Student: The target is a universal stress protein from Actinocatenispora.

Target sequence: MERIPPFIVVGIDGEESSIAALRWAVPEAWAHRARVLAVHAYSEPVVGDATMMPPDTFAHAEEVQRCALEWRDTALAALPEYPEAEVEVQVRLGPAGPVLTEAACGALLLVVGSHGRHPLHRLVYGSVSHYCVGHAPCPVVAVPFHRARVDAVR

Starting minibinder: MRFELKRKSEDELELEIEYNGKKLTLSVIKPGDELFVLTSEGNFFVEVSEDGKELYVYEVPRR

Modelled complex:
Amino acid sequence: MERIPPFIVVGIDGEESSIAALRWAVPEAWAHRARVLAVHAYSEPVVGDATMMPPDTFAHAEEVQRCALEWRDTALAALPEYPEAEVEVQVRLGPAGPVLTEAACGALLLVVGSHGRHPLHRLVYGSVSHYCVGHAPCPVVAVPFHRARVDAVR
Amino acid sequence: MRFELKRKSEDELELEIEYNGKKLTLSVIKPGDELFVLTSEGNFFVEVSEDGKELYVYEVPRR
């Protein structure tokens, strides 16, 4: 029986919450013998009527890819016990919700960062969390990141 | 929908979630962890006690 190798999708955008989400997901993927697909949704660098002088979209995508690889490296640096974790980084043009839910087709899990407020049991909706509530093809885990709990400047 | 917390070691827990005839296992849960779990049967906030012995589950509104 031939199947796509198991994988977990993580949405990343350079925010500390998304890097924490990636750090959370790597051990989980390892426990499932799954790969991690870290996906970043990005926007075009130019809008409006740039008189059809579009930016160099290839150079922009390469720059976005370099940034996303740095985010992955930051997450993995905090996980030395998983030196062989397979984390693929993809950057995709488009809005984050649709991009991530499409990437999560066939995935075991979609993982995203959240600034949710625990006492109110509210998921603080970024575009991804809001979109995923009704559209994700697999379970979604949103990992709360609380700056006040982490050594915030007093 | 059913949530079950199991201890694997002193600081390593497992959260099993049964939903819509399926099973999701989160294998690297730690005492004090908090996370949102969004499924086809509902959205939940899950909190593990600091001693790792209790699981608190709160349903959160769908959109």

Tutor: All structures and binding outcomes here are predictions from modelled interfaces, not measurements.

Student: The first step is Gly32→Trp, where the binder's glycine grazes target Arg149. Is that a gain, a loss or neutral?

Tutor: A large predicted loss, with no reliable binding pose. Tryptophan may be too bulky, or the backbone may need glycine's flexibility.

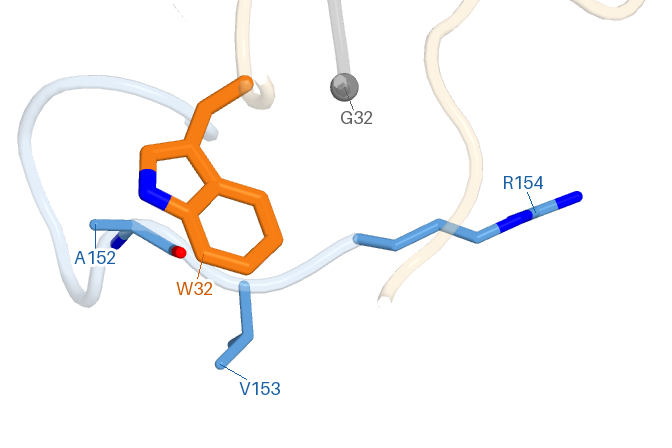
Gly32→Trp near target Ala152, Val153 and Arg154, with the old side chain gray, the new one orange and target residues blue. Each close-up shows one of several predicted models, with close polar atoms joined by dashes; the text counts only contacts that most of the models share.

Student: Take Glu34→Ala + Leu35→Ala + Arg63→Leu. Leu35 rests on target Val141, Glu34 brushes target Pro144 and His146, and Arg63 brushes target His130. Upgrade or downgrade?

Tutor: A steep predicted downgrade, without a convincing pose. Shortening Leu35 could cost hydrophobic contact, but the edits can't be separated.

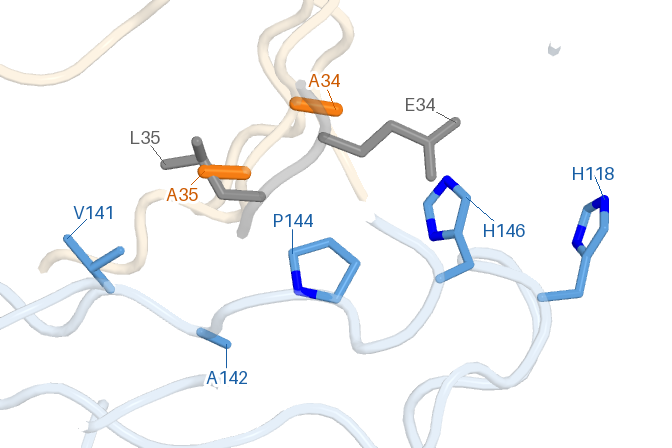
Leu35→Ala + Glu34→Ala beside target Val141, Pro144 and His146.

Student: Does Leu38→Phe affect binding? The leucine touches target Leu123 and Val140, and forms a backbone hydrogen bond with the latter.

Tutor: It seems to: predicted binding improves, making this the best design so far. Phenylalanine keeps the bond and contacts target Tyr125, Val133 and Val140, though binder Leu26 loses target Val141. The ring probably fills this nonpolar patch better.

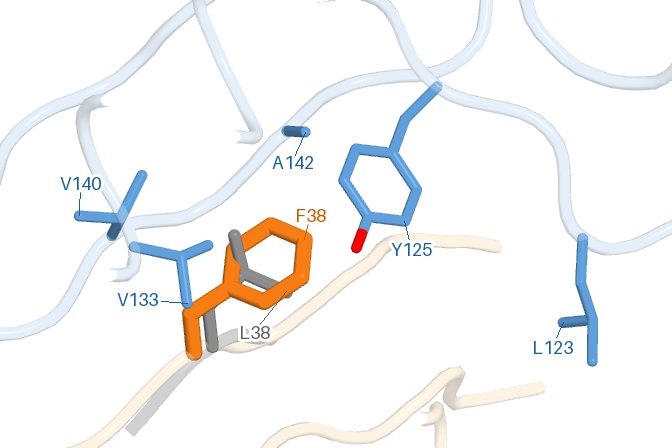
Leu38→Phe among target Leu123, Tyr125, Val133 and Val140.

Student: How would Tyr19→Val + Leu26→Tyr + Val28→Met change engagement? On the target, Tyr19 touches Pro139, Leu26 touches Trp24 and Glu28, and Val28 touches Pro27 while its backbone bonds to Glu28.

Tutor: Predicted engagement weakens sharply, and no clear pose emerges. Larger residues at binder positions 26 and 28 may crowd the target helix.

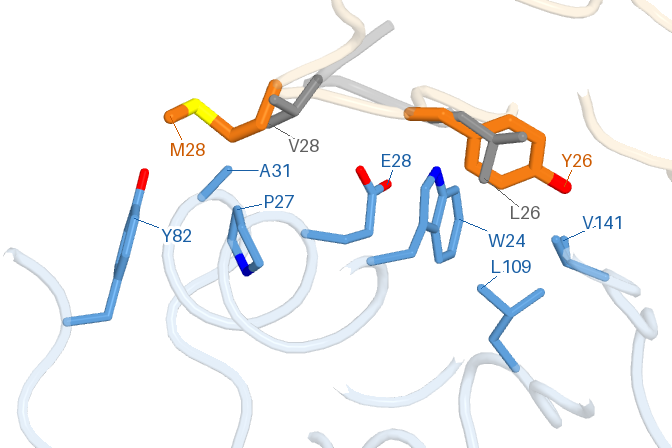
Val28→Met + Leu26→Tyr near target Trp24, Pro27 and Glu28.

Student: How would Val28→Ile + Phe36→Val + Glu47→Gln change the interaction? Val28 meets target Pro27 and Glu28, and Glu47 has no lasting contact. Phe36 covers target Leu123, Val124, Tyr125, Ala142 and Pro144.

Tutor: It is expected to weaken it. Ile28 adds target Ala31, but Val36 retains only target Tyr125 and the backbone bond to Ala142. Losing the ring's broad coverage is a plausible cause.

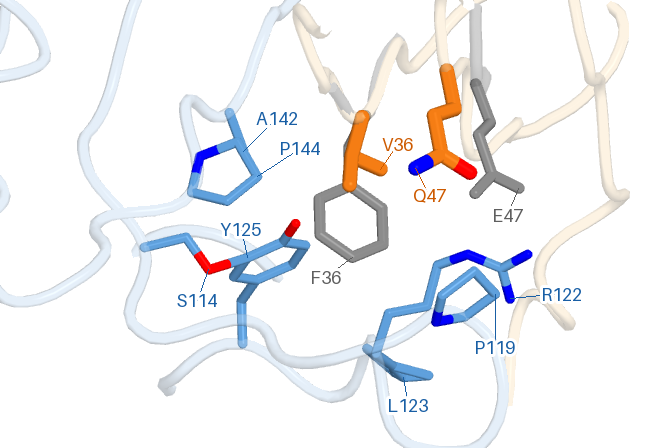
Phe36→Val + Glu47→Gln, shown with target Leu123, Tyr125, Ala142 and Pro144.

Student: Arg63 leans on target His130. After Arg63→Gln, does the binder attach better?

Tutor: No, it is predicted to attach about as before. Glutamine only skims the histidine, so that contact probably matters little. Arginine stays for now.

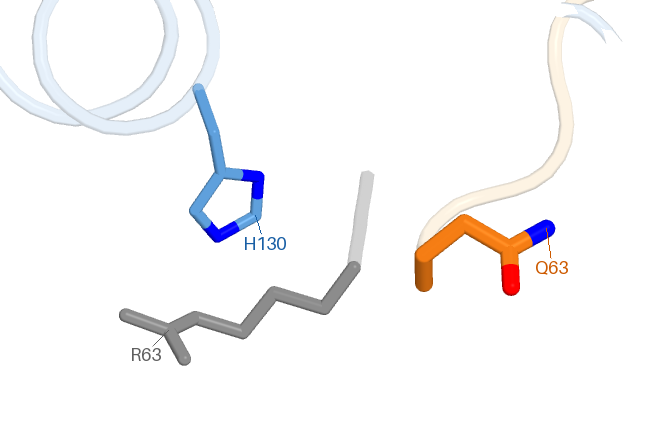
Arg63→Gln beside target His130.

Student: Consider Tyr19→Trp + Ser27→Pro + Val28→Gly. Tyr19 rests on target Pro139, Val28 on target Pro27, and the backbones of Ser27 and Val28 bond to target Glu28. Gain, loss or neutral?

Tutor: A heavy predicted loss. Trp19 keeps its contact and the new proline meets target Ala31, but both bonds vanish, and binder Leu24 leaves target Leu109. Proline has no backbone NH to donate, and glycine may loosen the loop.

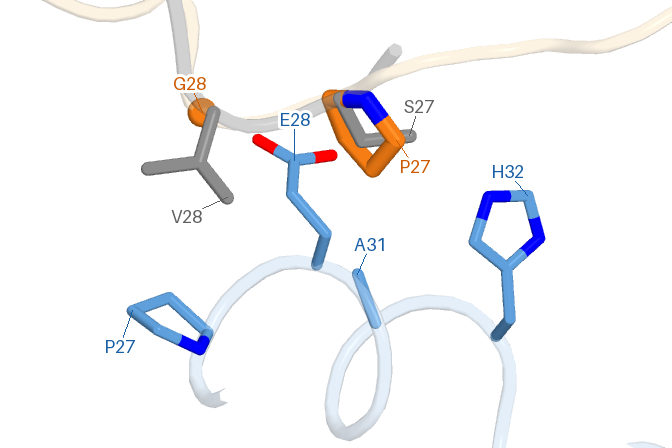
Ser27→Pro + Val28→Gly facing target Pro27, Glu28 and Ala31.

Student: Is Leu26→Lys an upgrade or a downgrade? The leucine lies against target Trp24 and Glu28.

Tutor: A major predicted downgrade, with no trustworthy pose. Although the glutamate offers an opposite charge, this spot seems to need nonpolar packing.

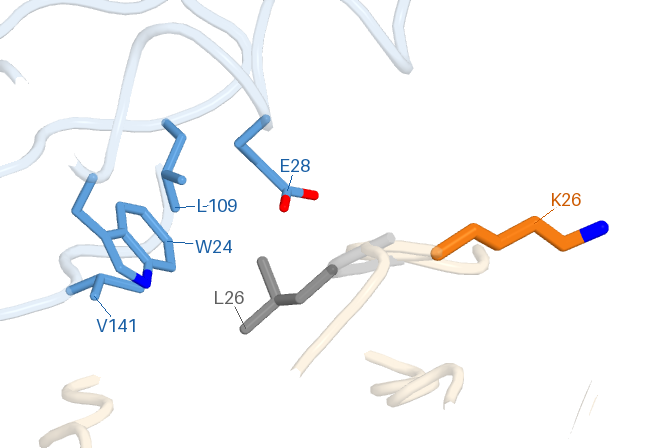
Leu26→Lys laid onto the earlier design's pose, near target Trp24, Glu28 and Leu109.

Student: Does Phe38→Tyr affect binding? That ring contacts target Tyr125, Val133 and Val140.

Tutor: It seems to: modelled binding weakens. Tyrosine keeps the valines and the backbone bond but loses Tyr125. Its hydroxyl may sit poorly in these greasy surroundings.

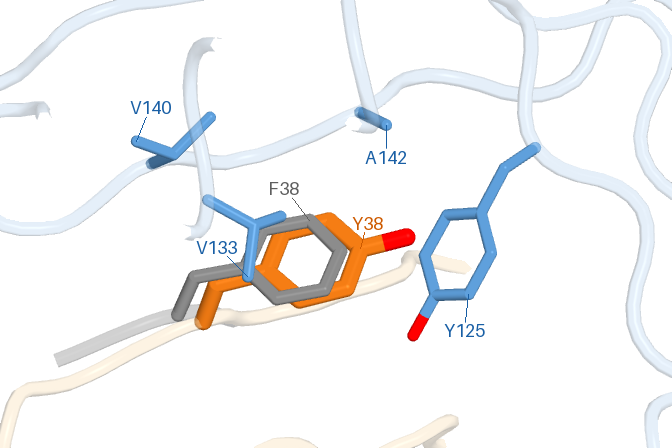
Phe38→Tyr among target Tyr125, Val133 and Val140.

Student: Phe45 only grazes target Pro144. How would Phe45→Glu change engagement?

Tutor: Predicted engagement falls drastically, leaving no dependable pose. So light a contact doesn't explain that; perhaps the phenylalanine supports the binder's own fold.

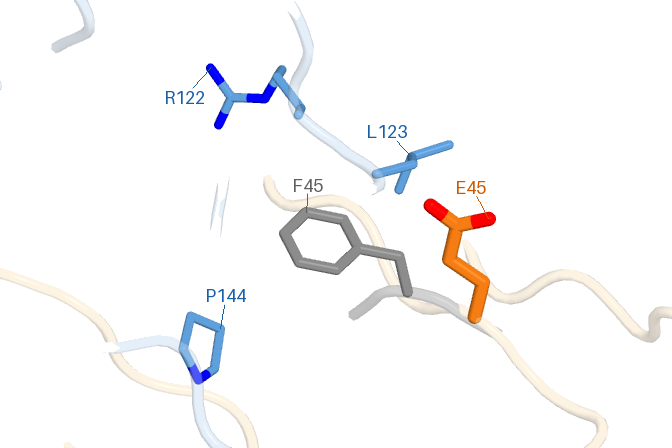
Phe45→Glu laid onto the earlier design's pose, near target Arg122, Leu123 and Pro144.

Student: What would Val28→Ser + Leu35→Ile + Phe38→Val do? On the target, Val28 meets Pro27 and Glu28, Leu35 meets Val141, and Phe38 meets Tyr125, Val133 and Val140.

Tutor: They are expected to weaken the interaction. Ser28 adds hydrogen bonds to target Trp24 and Glu28, and Ile35 keeps its contact. However, Val38 loses target Tyr125, binder Leu24 loses target Leu109, and binder Phe36 loses target Pro144. The new bonds apparently can't repay the lost packing.

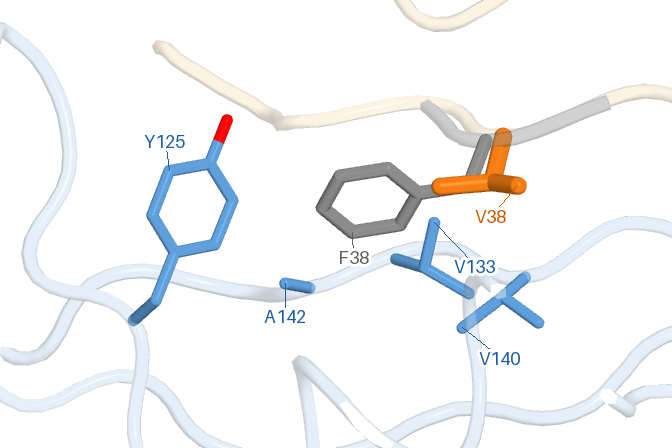
Phe38→Val among target Tyr125, Val133 and Val140.

Student: Does the binder attach better after Ser27→Asp + Phe45→Val + Val57→Ile? Ser27 bonds to target Glu28, Phe45 brushes target Pro144, and Val57 has no stable contact.

Tutor: No, far less well in the prediction. Asp27 keeps the backbone bond and touches target Ala31, but brings negative charge close to target Glu28. Val45 loses its contact, binder Glu34 settles onto target Pro144, and binder Phe38 leaves target Tyr125. Repulsion or removing Phe45 could be responsible.

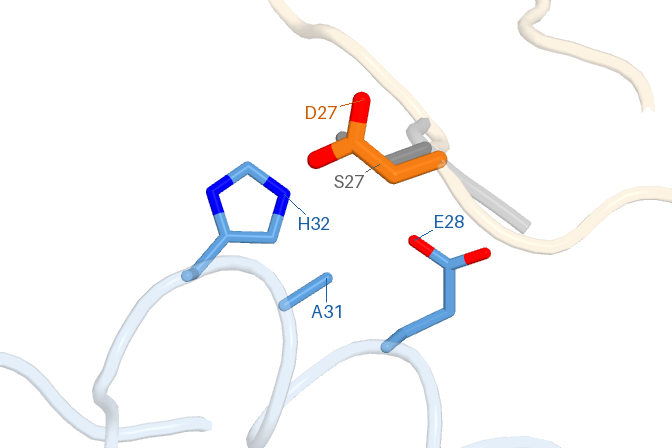
Ser27→Asp near target Glu28, Ala31 and His32.

Student: How about Leu26→Tyr + Val28→Tyr + Glu50→Asp? Leu26 and Val28 line the target helix at Trp24, Pro27 and Glu28, while Glu50 holds no contact. Gain, loss or neutral?

Tutor: A large predicted loss, with no credible pose. As before, bulk against this helix is the likely trouble.

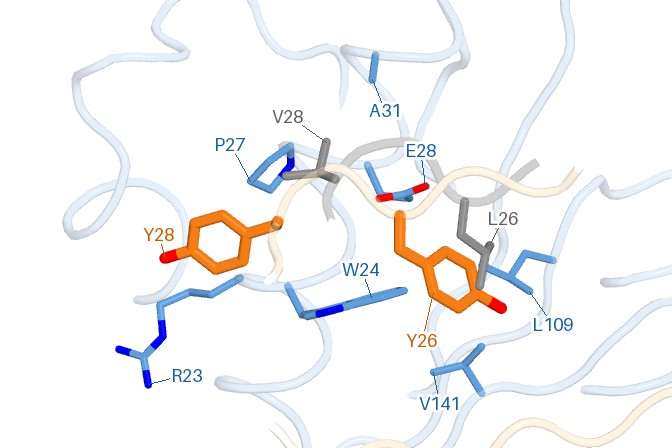
Leu26→Tyr + Val28→Tyr beside target Trp24, Pro27 and Glu28.

Student: Is Thr25→Val + Phe36→Tyr + Arg63→Gln an upgrade or a downgrade? On the target, Thr25's backbone bonds to His32, Phe36 spans Leu123 to Tyr125, Ala142 and Pro144, and Arg63 touches His130.

Tutor: A predicted upgrade, and all these edits join the best design so far. Val25 keeps its bond, as does Tyr36 with target Ala142, while contacting target Val124, Ala142 and Pro144. Gln63 skims target Tyr125, which binder Phe38 leaves. These contacts don't explain the gain. Arg63→Gln was neutral alone, which points to the other edits without separating them.

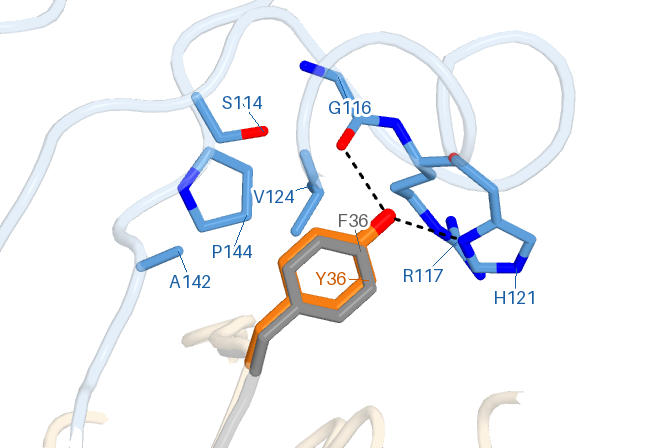
Phe36→Tyr near target Val124, Ala142 and Pro144.

Student: Does Leu26→Glu + Glu34→Leu + Glu47→Asn affect binding? Leu26 rests on target Trp24 and Glu28, Glu34 brushes target Pro144 and His146, and Glu47 lacks a steady partner.

Tutor: It seems to: predicted binding weakens greatly. Leu34 gains firmer contact with target Pro144, but the pose shifts. Binder Glu26 abandons target Trp24 for Ala31 and a backbone bond to Glu28, while binder Val25 and Val28 lose their bonds. Charge at position 26 again looks unwelcome.

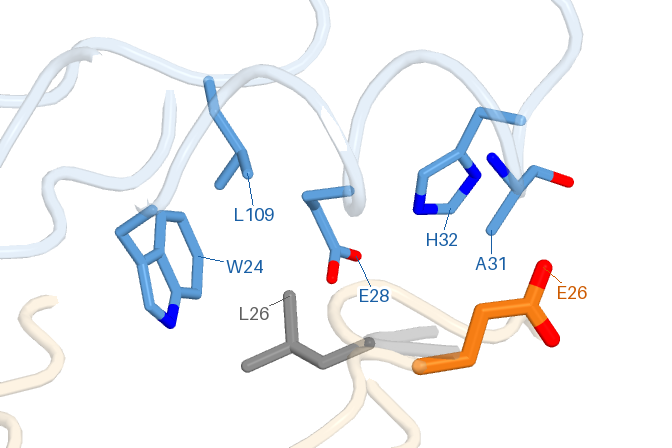
Leu26→Glu near target Trp24, Glu28 and Ala31.

Student: Leu35 sits on target Val141. How would Leu35→Ile alone change engagement?

Tutor: It weakens predicted engagement, even though isoleucine keeps Val141 and adds target Trp24, and binder Phe38 regains target Tyr125. The contacts don't account for this; branching nearer the backbone may fit less comfortably.

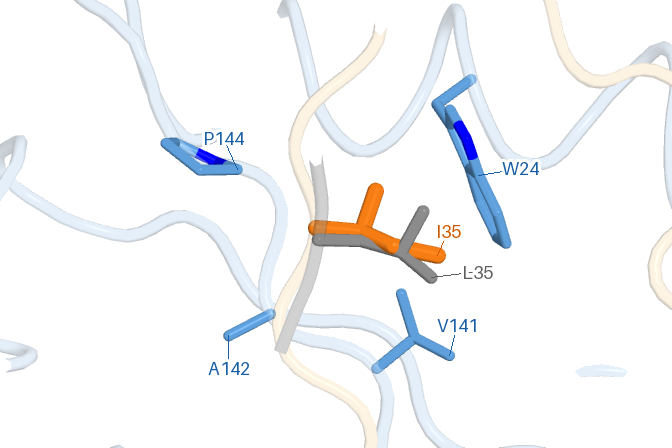
Leu35→Ile beside target Trp24 and Val141.

Student: What would Val28→Phe + Leu35→Asn + Phe38→Met do? On the target, Val28 touches Pro27 and bonds to Glu28, Leu35 touches Val141, and Phe38 touches Val124, Val133 and Val140.

Tutor: They are expected to weaken the interaction severely, and no reliable pose appears. Crowding at binder position 28, polarity at 35 and the missing ring at 38 could each contribute.

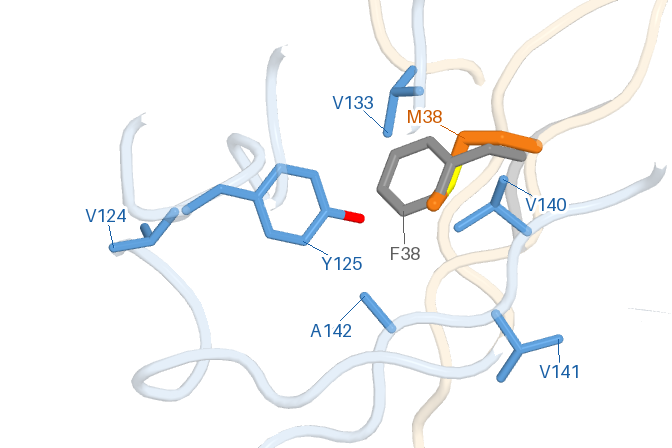
Phe38→Met among target Val124, Val133 and Val140.

Student: After Ser27→Glu + Val28→Ala + Phe44→Ala, does the binder attach better? Ser27 and Val28 bond to target Glu28, Val28 touches target Pro27, and Phe44 has no lasting contact.

Tutor: Yes, it is predicted to attach better, so these edits stay. Both backbone bonds survive, Glu27 reaches target His32, and Ala28 nestles against target Pro27 and Glu28. Being longer than aspartate, glutamate may hold its charge clear of Glu28, though no edit can claim sole credit.

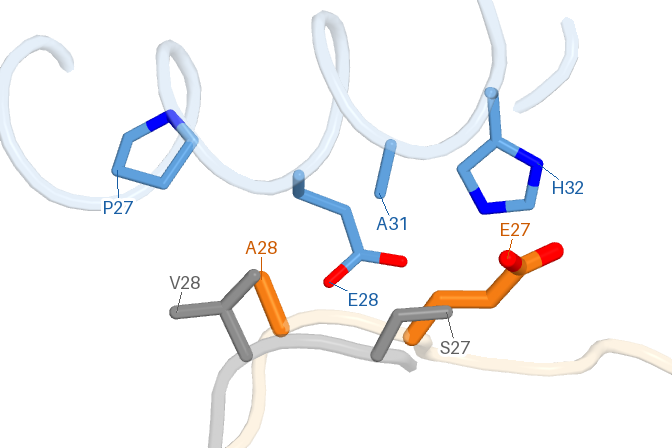
Val28→Ala + Ser27→Glu facing target Pro27, Glu28 and His32.

Student: Which design is best overall?

Tutor: That one, predicted to bind far better than the start, with a confidently modelled interface. It carries Thr25→Val + Ser27→Glu + Val28→Ala + Phe36→Tyr + Leu38→Phe + Phe44→Ala + Arg63→Gln.

Final sequence: MRFELKRKSEDELELEIEYNGKKLVLEAIKPGDELYVFTSEGNAFVEVSEDGKELYVYEVPRQ

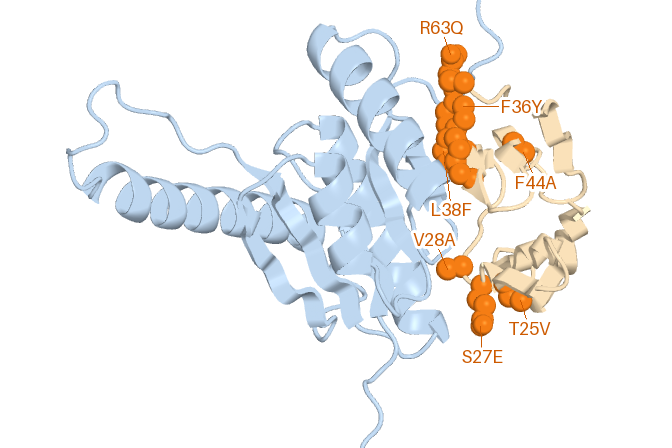
The final complex, with the target pale blue, the binder pale orange and side chains that differ from the start as orange spheres.

Student: What does this target want from a binder?

Tutor: The predictions favor a binder strand whose positions 36 and 38 pair, backbone to backbone, with target Ala142 and Val140. They favor phenylalanine at 38 against target Val133 and Val140, an aromatic ring at 36 over target Pro144, and leucine at 35 on target Val141.

Along the target helix, they favor leucine at binder position 26 against Trp24, a small residue such as alanine at 28, and backbone bonds from 25 to His32 and from 27 and 28 to Glu28. Binder Tyr19 and Leu24 cover target Pro139 throughout the starting and final models.

They argue against charge at binder positions 26 or 45, tryptophan at 32, isoleucine at 35 and tyrosine at 38. Proline at 27 and bulk at 26 or 28 also look risky, though these appear only alongside other edits.